# Shaping a minibinder against a Sphingomonadaceae (2Fe-2S)-binding protein

The starting design was a 79-residue minibinder that laid its first and third helices against a (2Fe-2S)-binding protein from Sphingomonadaceae. All structures and outcomes here were computed, with no assay behind them.

Target sequence: MPKLIFVEHDGTTVETEAPVGETVMRAARAAGVAGIVGECGGGMSCLTCHCYVARAAIDRIAPAGPVERELLGCVVTAQENSRLACQIVVTAALDGARFDLPAWQG

Starting binder: SEEERGRRVFRVLESQLKRIIRELERRRDREGRRLLREMKRTLRKFERRYRSGRMDYRDMMRFVREKERPFVDYLERIQ

The predicted pose of the binder on its target:
Amino acid sequence: MPKLIFVEHDGTTVETEAPVGETVMRAARAAGVAGIVGECGGGMSCLTCHCYVARAAIDRIAPAGPVERELLGCVVTAQENSRLACQIVVTAALDGARFDLPAWQG
Amino acid sequence: SEEERGRRVFRVLESQLKRIIRELERRRDREGRRLLREMKRTLRKFERRYRSGRMDYRDMMRFVREKERPFVDYLERIQ
Repeated sequence: MPKLIFVEHDGTTVETEAPVGETVMRAARAAGVAGIVGECGGGMSCLTCHCYVARAAIDRIAPAGPVERELLGCVVTAQENSRLACQIVVTAALDGARFDLPAWQG
Repeated sequence: SEEERGRRVFRVLESQLKRIIRELERRRDREGRRLLREMKRTLRKFERRYRSGRMDYRDMMRFVREKERPFVDYLERIQ
């Protein structure tokens, strides 16, 4: 199973393995990552699974669709490498990918 | 459609403001209490302007983003 690395805002690092096909949000939640809330469960009606994708992993993830890009426009802390973790599907290509988490979801 | 987009953006931003208010209700410091009052006023104004049809989705995003930034900065300081 691919290994995912989550870095909380305070620097705490959580590593977990996740099955191919699961979302990064669900993997983070299953691993007890505090910085991912996922209030809407991936329904694209909240902003609470925001993450920053490390540079090395950006090209290994399918680009954000139009609805995701629209919602990211609502996120004050969004950067060029921002994604909604519920919209990133785990693949073998994501083994070792790092996701940095904001201080506040939203 | 632009109407569907507007409704989606409104619901997301309304939920976001309510989340901010819930977090601030747990704060006891002067700055946190001041931000709480500001965010409650912001939520009421946001809902009123949306109902009146006077905000497109870009106006909504700008309105909330300007109010959310001070809250995020506050959280960074108290960690």

On binder helix 1, Arg5 and Arg8 formed salt bridges with target Glu70, while Val12 nestled against target Ser45, Leu47 and Leu71. Binder helix 3 followed the target from Gly73 to Thr77, and both helices met target Trp104.

Each trial mutated the best binder so far, called the reference, and was judged against it. Residues belong to the binder unless identified as the target's.

## Along the two contact helices

Trial 1, E68F, was predicted to be tolerated, without displacing the reference. On helix 3, the phenylalanine leaned on target Val76 just as the glutamate had, so a more hydrophobic side chain brought no evident benefit.

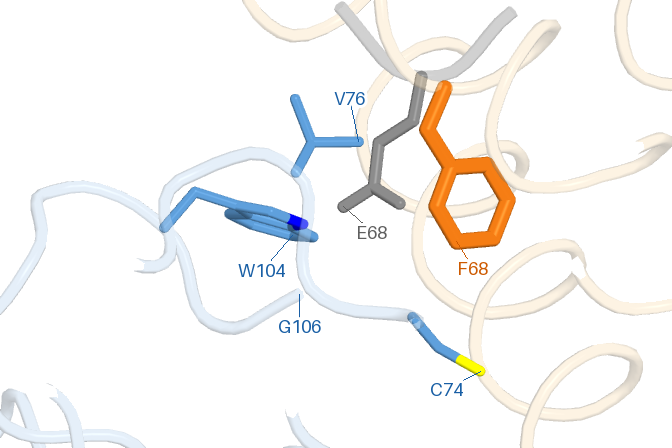
E68F near target Cys74, Val76 and Trp104, with the old side chain gray, the new one orange and target residues blue. Here and below, any dashes link polar atoms that lie close in one sampled model; the description keeps to bonds found in a majority of the models.

Trial 2 combined R8H and L13W on helix 1, and predicted affinity decreased sharply. Arg8 had touched target Val67 and Leu71 besides pairing with target Glu70, and Leu13 had rested on target Cys74. The variant could not be placed reliably, leaving its contacts unknown. Crowding by the large tryptophan was one possible cause.

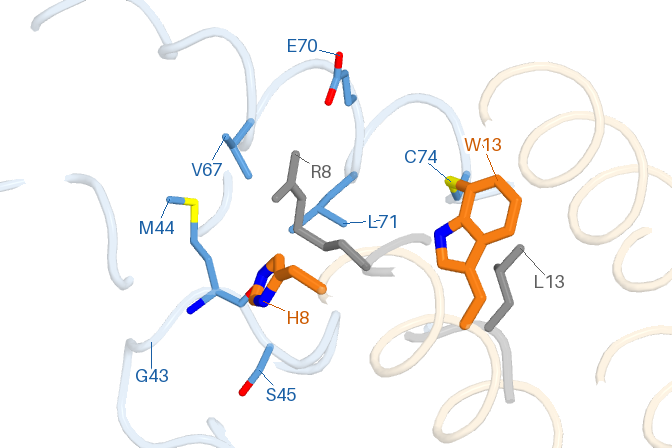
R8H and L13W beside target Val67, Glu70, Leu71 and Cys74.

With R19Y and E76Y, trial 3 was predicted to bind more weakly. On helix 1, Arg19 had formed a salt bridge with target Glu39 and a hydrogen bond to the target's Gln105 backbone. Tyr19 made neither, lying along target Trp104 to Gly106. On helix 3, Tyr76 exchanged a hydrogen bond with target His9 for contact with target Thr77. Both sites lost polar interactions, and either could have been responsible.

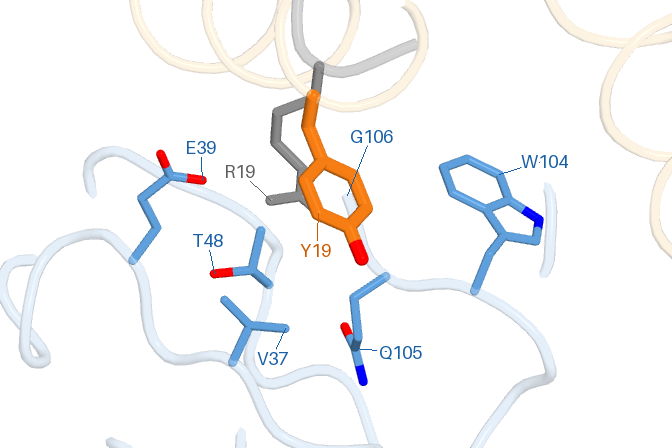
R19Y among target Glu39, Thr48, Trp104 and Gln105.

## Helix 3 beside target Gly73 to Val76

The mutations of trial 4, R65K and R69Q, were expected to make little difference. Lys65 preserved the hydrogen bond to the target's Gly73 backbone and added contact with target Cys74. Gln69 only grazed target Val76, giving up the arginine's backbone hydrogen bond, which therefore looked dispensable in this setting.

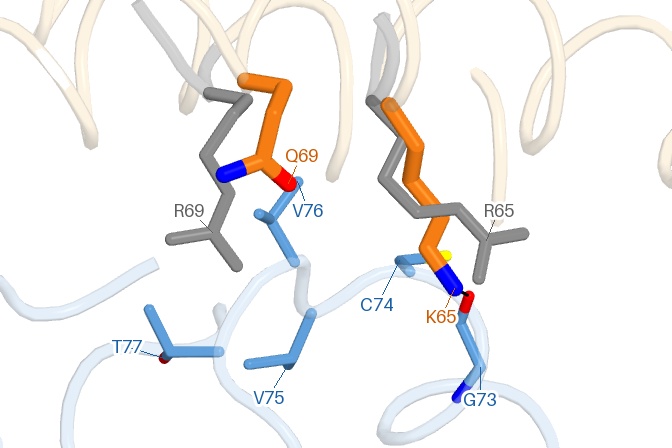
R65K and R69Q along target Gly73 to Thr77.

Trial 5 introduced M61I and E68Q, leaving predicted affinity about level. Ile61 touched target Cys74 but no longer target Gly73, while Gln68 stayed against target Val76. Elsewhere, Gln16 gained a hydrogen bond to the target's Cys74 backbone. The starting design remained the reference.

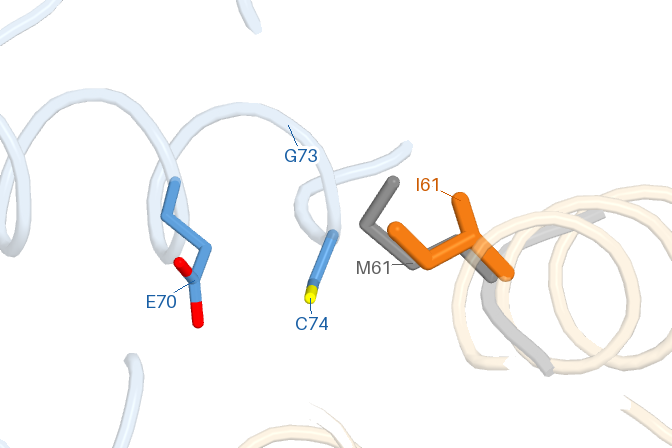
M61I next to target Glu70, Gly73 and Cys74.

## The contact face of helix 1

In trial 6, R5L with V12Y was predicted to destabilize the complex. Leu5 still touched target Glu70 but could not form a salt bridge. Tyr12 met target Cys46 and Leu47, losing the valine's contacts with target Ser45 and Leu71. Arg8 also lost its salt bridge and Val9 its contact with target Glu70, suggesting that the bulky ring may have shifted the helix.

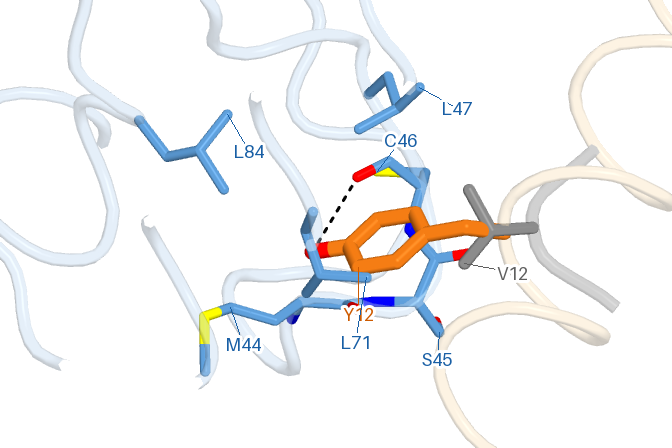
V12Y with target Ser45, Cys46, Leu47 and Leu71.

Trial 7 paired E23A with R69K and was expected to hurt. Ala23 still reached target Trp104, whereas Lys69 lost the hydrogen bond to the target's Val76 backbone and found no lasting partner. Losing that bond had been tolerated in trial 4, which cast some suspicion on the small alanine, but the contacts did not settle the matter.

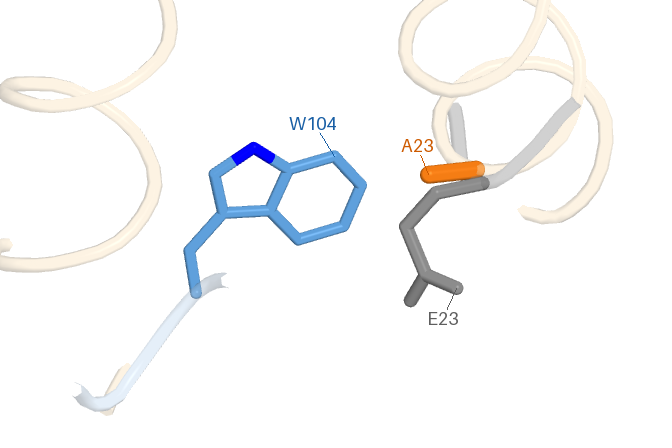
E23A beside target Trp104.

V12G, alone in trial 8, was predicted to be severely damaging. No dependable bound arrangement emerged. Glycine removed the branched side chain that had fitted against target Ser45, Leu47 and Leu71, and it also tends to loosen helices. Together with the tyrosine trial, this suggested that the site suited a compact hydrophobic residue.

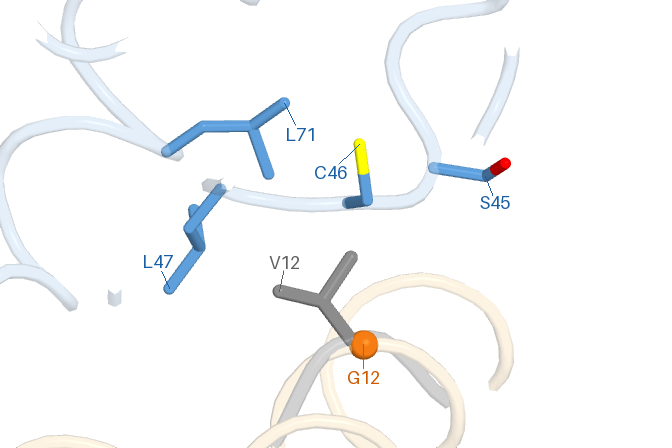
V12G overlaid on the reference pose, with target Ser45, Cys46, Leu47 and Leu71.

## Helix 3 against target Cys74 and Trp104

Trial 9 made M61R and R65H, and predicted affinity increased. Arg61 covered target Gly73 and Cys74 as methionine had. His65 moved the backbone hydrogen bond from target Gly73 to Cys74 and lay against target Cys74 and Val76. A closer fit along this segment may have helped, though neither mutation was tested alone. The gain came despite Arg19 losing its salt bridge with target Glu39. Both mutations entered the reference.

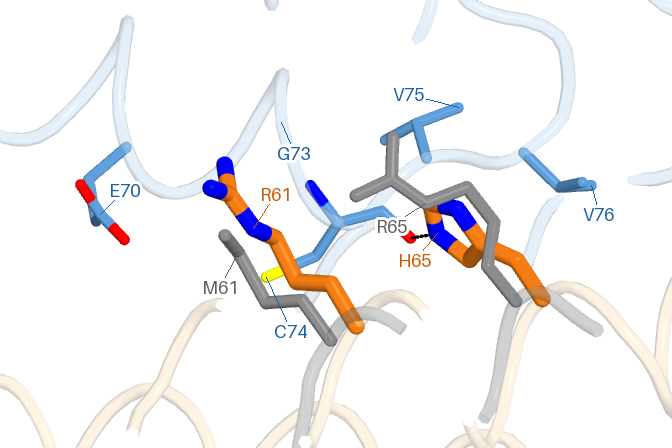
M61R and R65H near target Glu70, Gly73, Cys74 and Val76.

In trial 10, L75I was predicted to stabilize the complex, and it too was carried forward. Both isomers touched target Trp104, but isoleucine branches nearer the backbone and perhaps fitted the ring better. Meanwhile, Gln79 gained a hydrogen bond to the target backbone at Ala103, and Gln16 lost its bond to target Gly106.

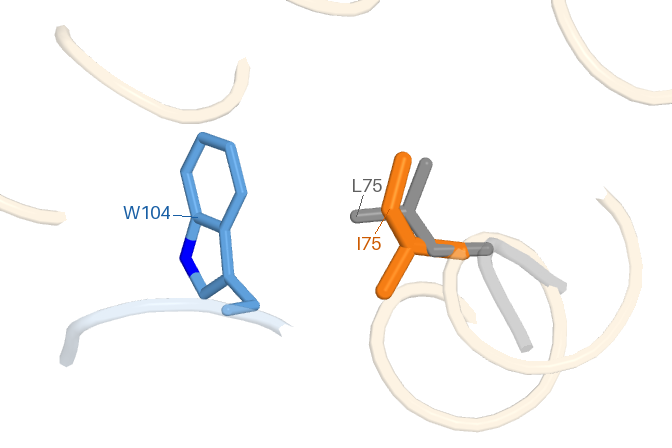
L75I next to target Trp104.

Trial 11, R61T, was predicted to be neutral, so arginine stayed. The short threonine only brushed target Gly73 and Cys74, implying that the longer side chain's contact there contributed little.

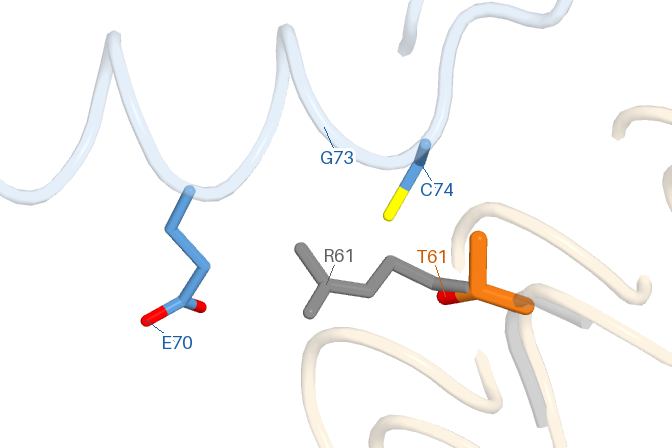
R61T with target Glu70, Gly73 and Cys74.

## Helix 1 between target Glu70 and Trp104

Trial 12 brought L13I and I20R, and the variant was predicted to bind much more weakly. Ile13 kept contact with target Cys74. Arg20 touched target Trp104, as Ile20 had, and added backbone hydrogen bonds to target Gln105 and Gly106. Farther away, however, Arg8 lost its salt bridge and its contact with target Leu71, and Val9 left target Glu70. New bonds at one end of the helix may have come at the expense of the other.

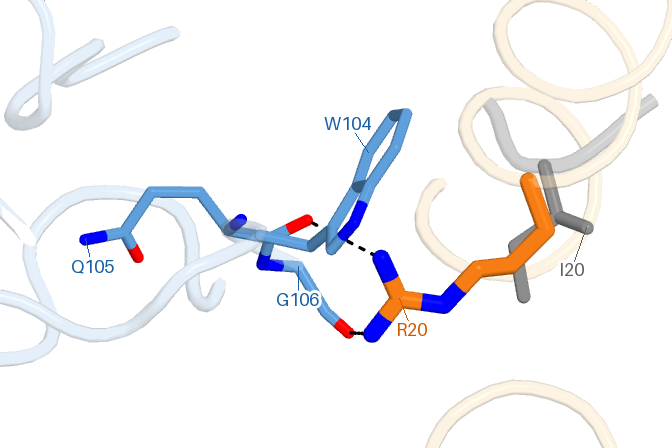
I20R beside target Trp104, Gln105 and Gly106.

R5A and R8G, in trial 13, were expected to hurt greatly. Neither small residue held on to the target, so both salt bridges to target Glu70 vanished, along with Arg8's contacts with target Val67 and Leu71. An arginine offers a long hydrocarbon stem as well as a charge, and the missing nonpolar contact or glycine's flexibility could have explained the decline.

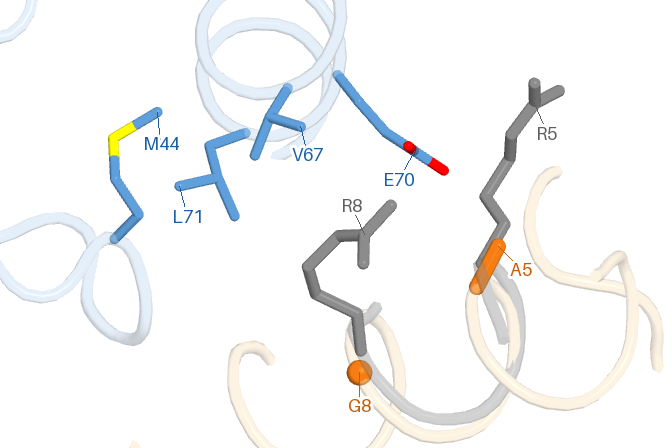
R5A and R8G near target Met44, Val67, Glu70 and Leu71.

Trial 14 joined R19Y to R61H and was predicted to destabilize the complex markedly. The bound model was too uncertain to show what replaced Arg19's contacts with target Thr48, Trp104 and Gln105, or Arg61's with target Gly73 and Cys74. Because position 61 had accepted several side chains, while Tyr19 had already accompanied a decline, the tyrosine was the likelier cause.

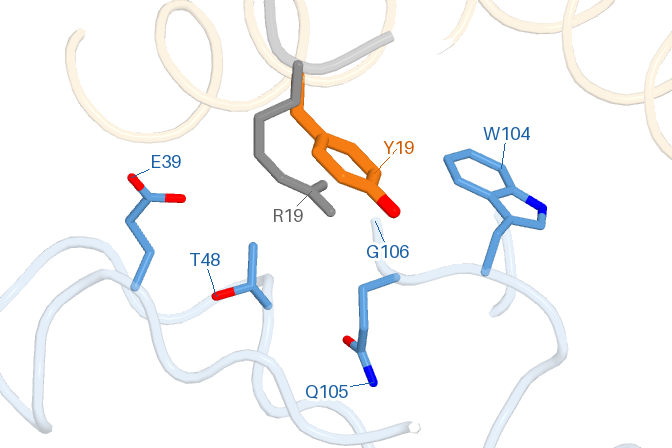
R19Y with target Glu39, Thr48 and Trp104 to Gly106.

## Where both helices meet the target's loops

Trial 15 combined Q16N with H65K and was predicted to be advantageous, giving a new reference. The shorter Asn16 kept contact with target Gly106 and added target Leu47. Lys65 returned the backbone hydrogen bond to target Gly73 while still touching target Cys74 and Val76. Arg61 gained a bond to the target's Glu70 backbone, and Arg69 and Val72 settled onto target Val76. Lys65 had been part of a neutral pair in trial 4, so the benefit may have depended on Asn16 or the changed surroundings.

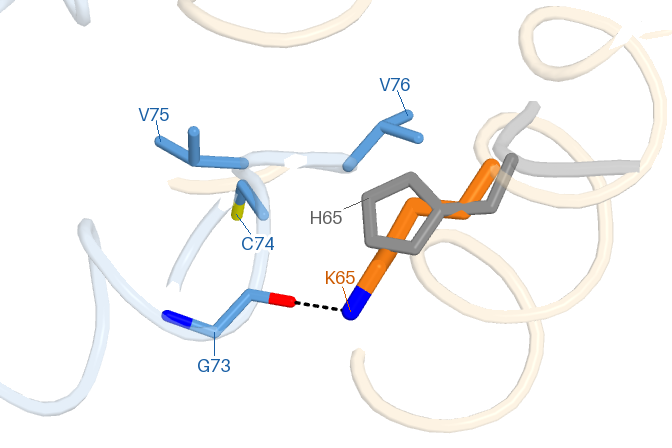
H65K along target Gly73 to Val76.

With E23Q and E68R in trial 16, predicted affinity decreased steeply. Gln23 let go of target Trp104, while Arg68 stayed on target Val76 and bonded to the target's Cys74 backbone. Nearby, Arg61 lost its backbone bond, Lys65 left target Cys74, and Arg69 no longer rested on target Val76. Another positive charge may have disturbed this basic cluster, although the loss at position 23 could also have mattered. A restored salt bridge from Arg22 to target Glu39 did not compensate.

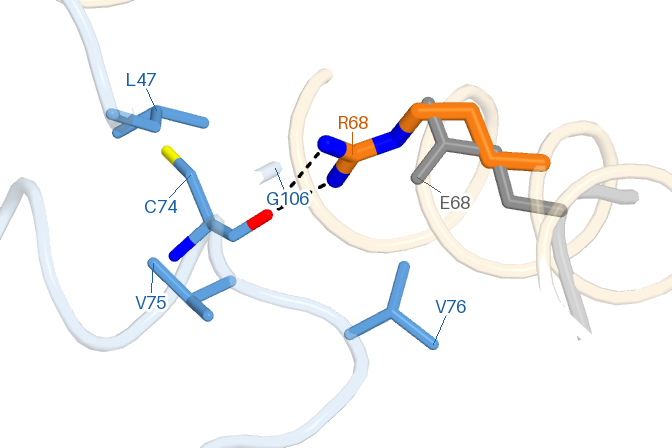
E68R among target Leu47, Cys74, Val76 and Gly106.

## Around target Glu70

Trial 17, R8L, was predicted to be tolerated, and the reference stood. Leucine gave up the salt bridge and contact with target Val67, but kept target Leu71 and reached target Ser45. Target Glu70 instead formed a hydrogen bond with Tyr57 and a salt bridge with Arg61. Retained nonpolar contact and these substitute partners plausibly offset the loss.

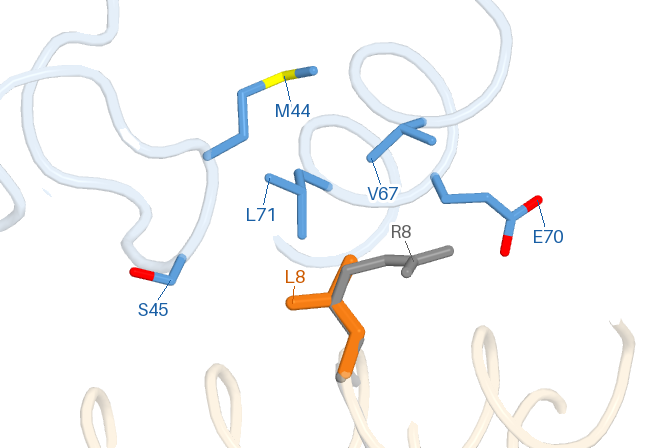
R8L beside target Ser45, Val67, Glu70 and Leu71.

In trial 18, R5N and E23W were expected neither to help nor to hurt, and were not kept. Asn5 hardly reached target Glu70, and Arg8 lost its salt bridge too, but Tyr57 and Arg61 again engaged that acid. Trp23 maintained contact with target Trp104. Compared with trial 13, this suggested that the two original salt bridges were replaceable when position 8 retained a substantial side chain.

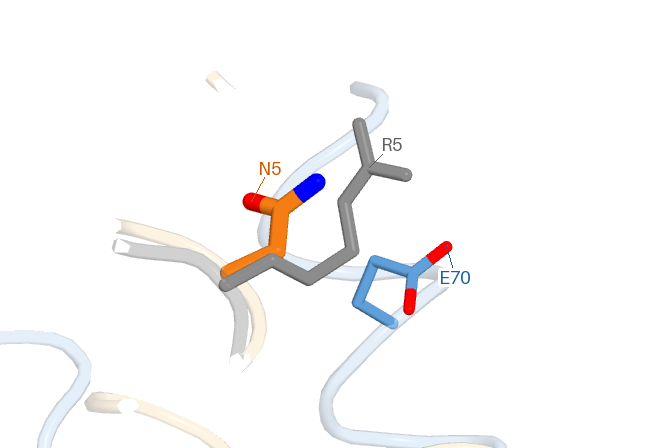
R5N next to target Glu70.

## The whole interface

The best design came from trial 15 and was predicted to bind far more tightly than the start. It carried Q16N, M61R, R65K and L75I, with position 65 having passed through histidine.

Final binder: SEEERGRRVFRVLESNLKRIIRELERRRDREGRRLLREMKRTLRKFERRYRSGRMDYRDMRRFVKEKERPFVDYIERIQ

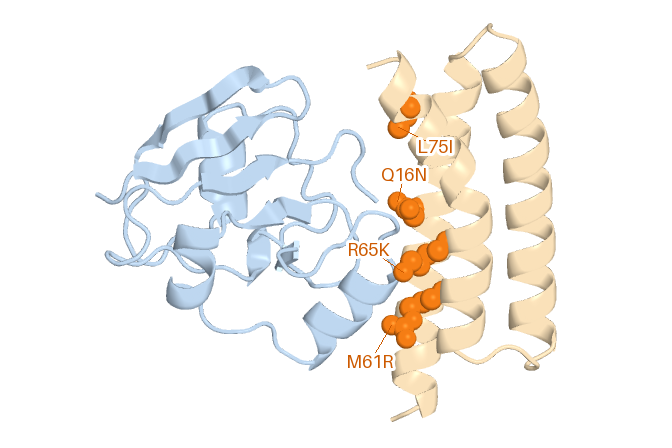
The final complex, with the target pale blue, the binder pale orange and side chains that differ from the start as orange spheres.

On helix 1, the predictions favored a compact hydrophobic Val12 against target Leu47 and Leu71, supported by arginine or leucine at position 8. Target Glu70 appeared to want a positive partner, which either helix could supply. Around target Trp104, the favored arrangement was Ile20, Phe71 and Ile75, flanked by Glu23 and by Arg19 bonding to the target's Gln105 backbone. Ile75 was the only improvement traced to a single mutation.

On helix 3, the predictions favored hydrogen bond donors facing the target backbone from Glu70 to Val76, best realized by Arg61, Lys65 and Arg69 in combination with Asn16 on helix 1. Positions 61 and 68 allowed some variety. The clearest thing to avoid was glycine at position 12. Judging from paired mutations, the predictions also disfavored tyrosine at 12 or 19, tryptophan at 13, arginine at 20 or 68, alanine or glutamine at 23, and trimming positions 5 and 8 together.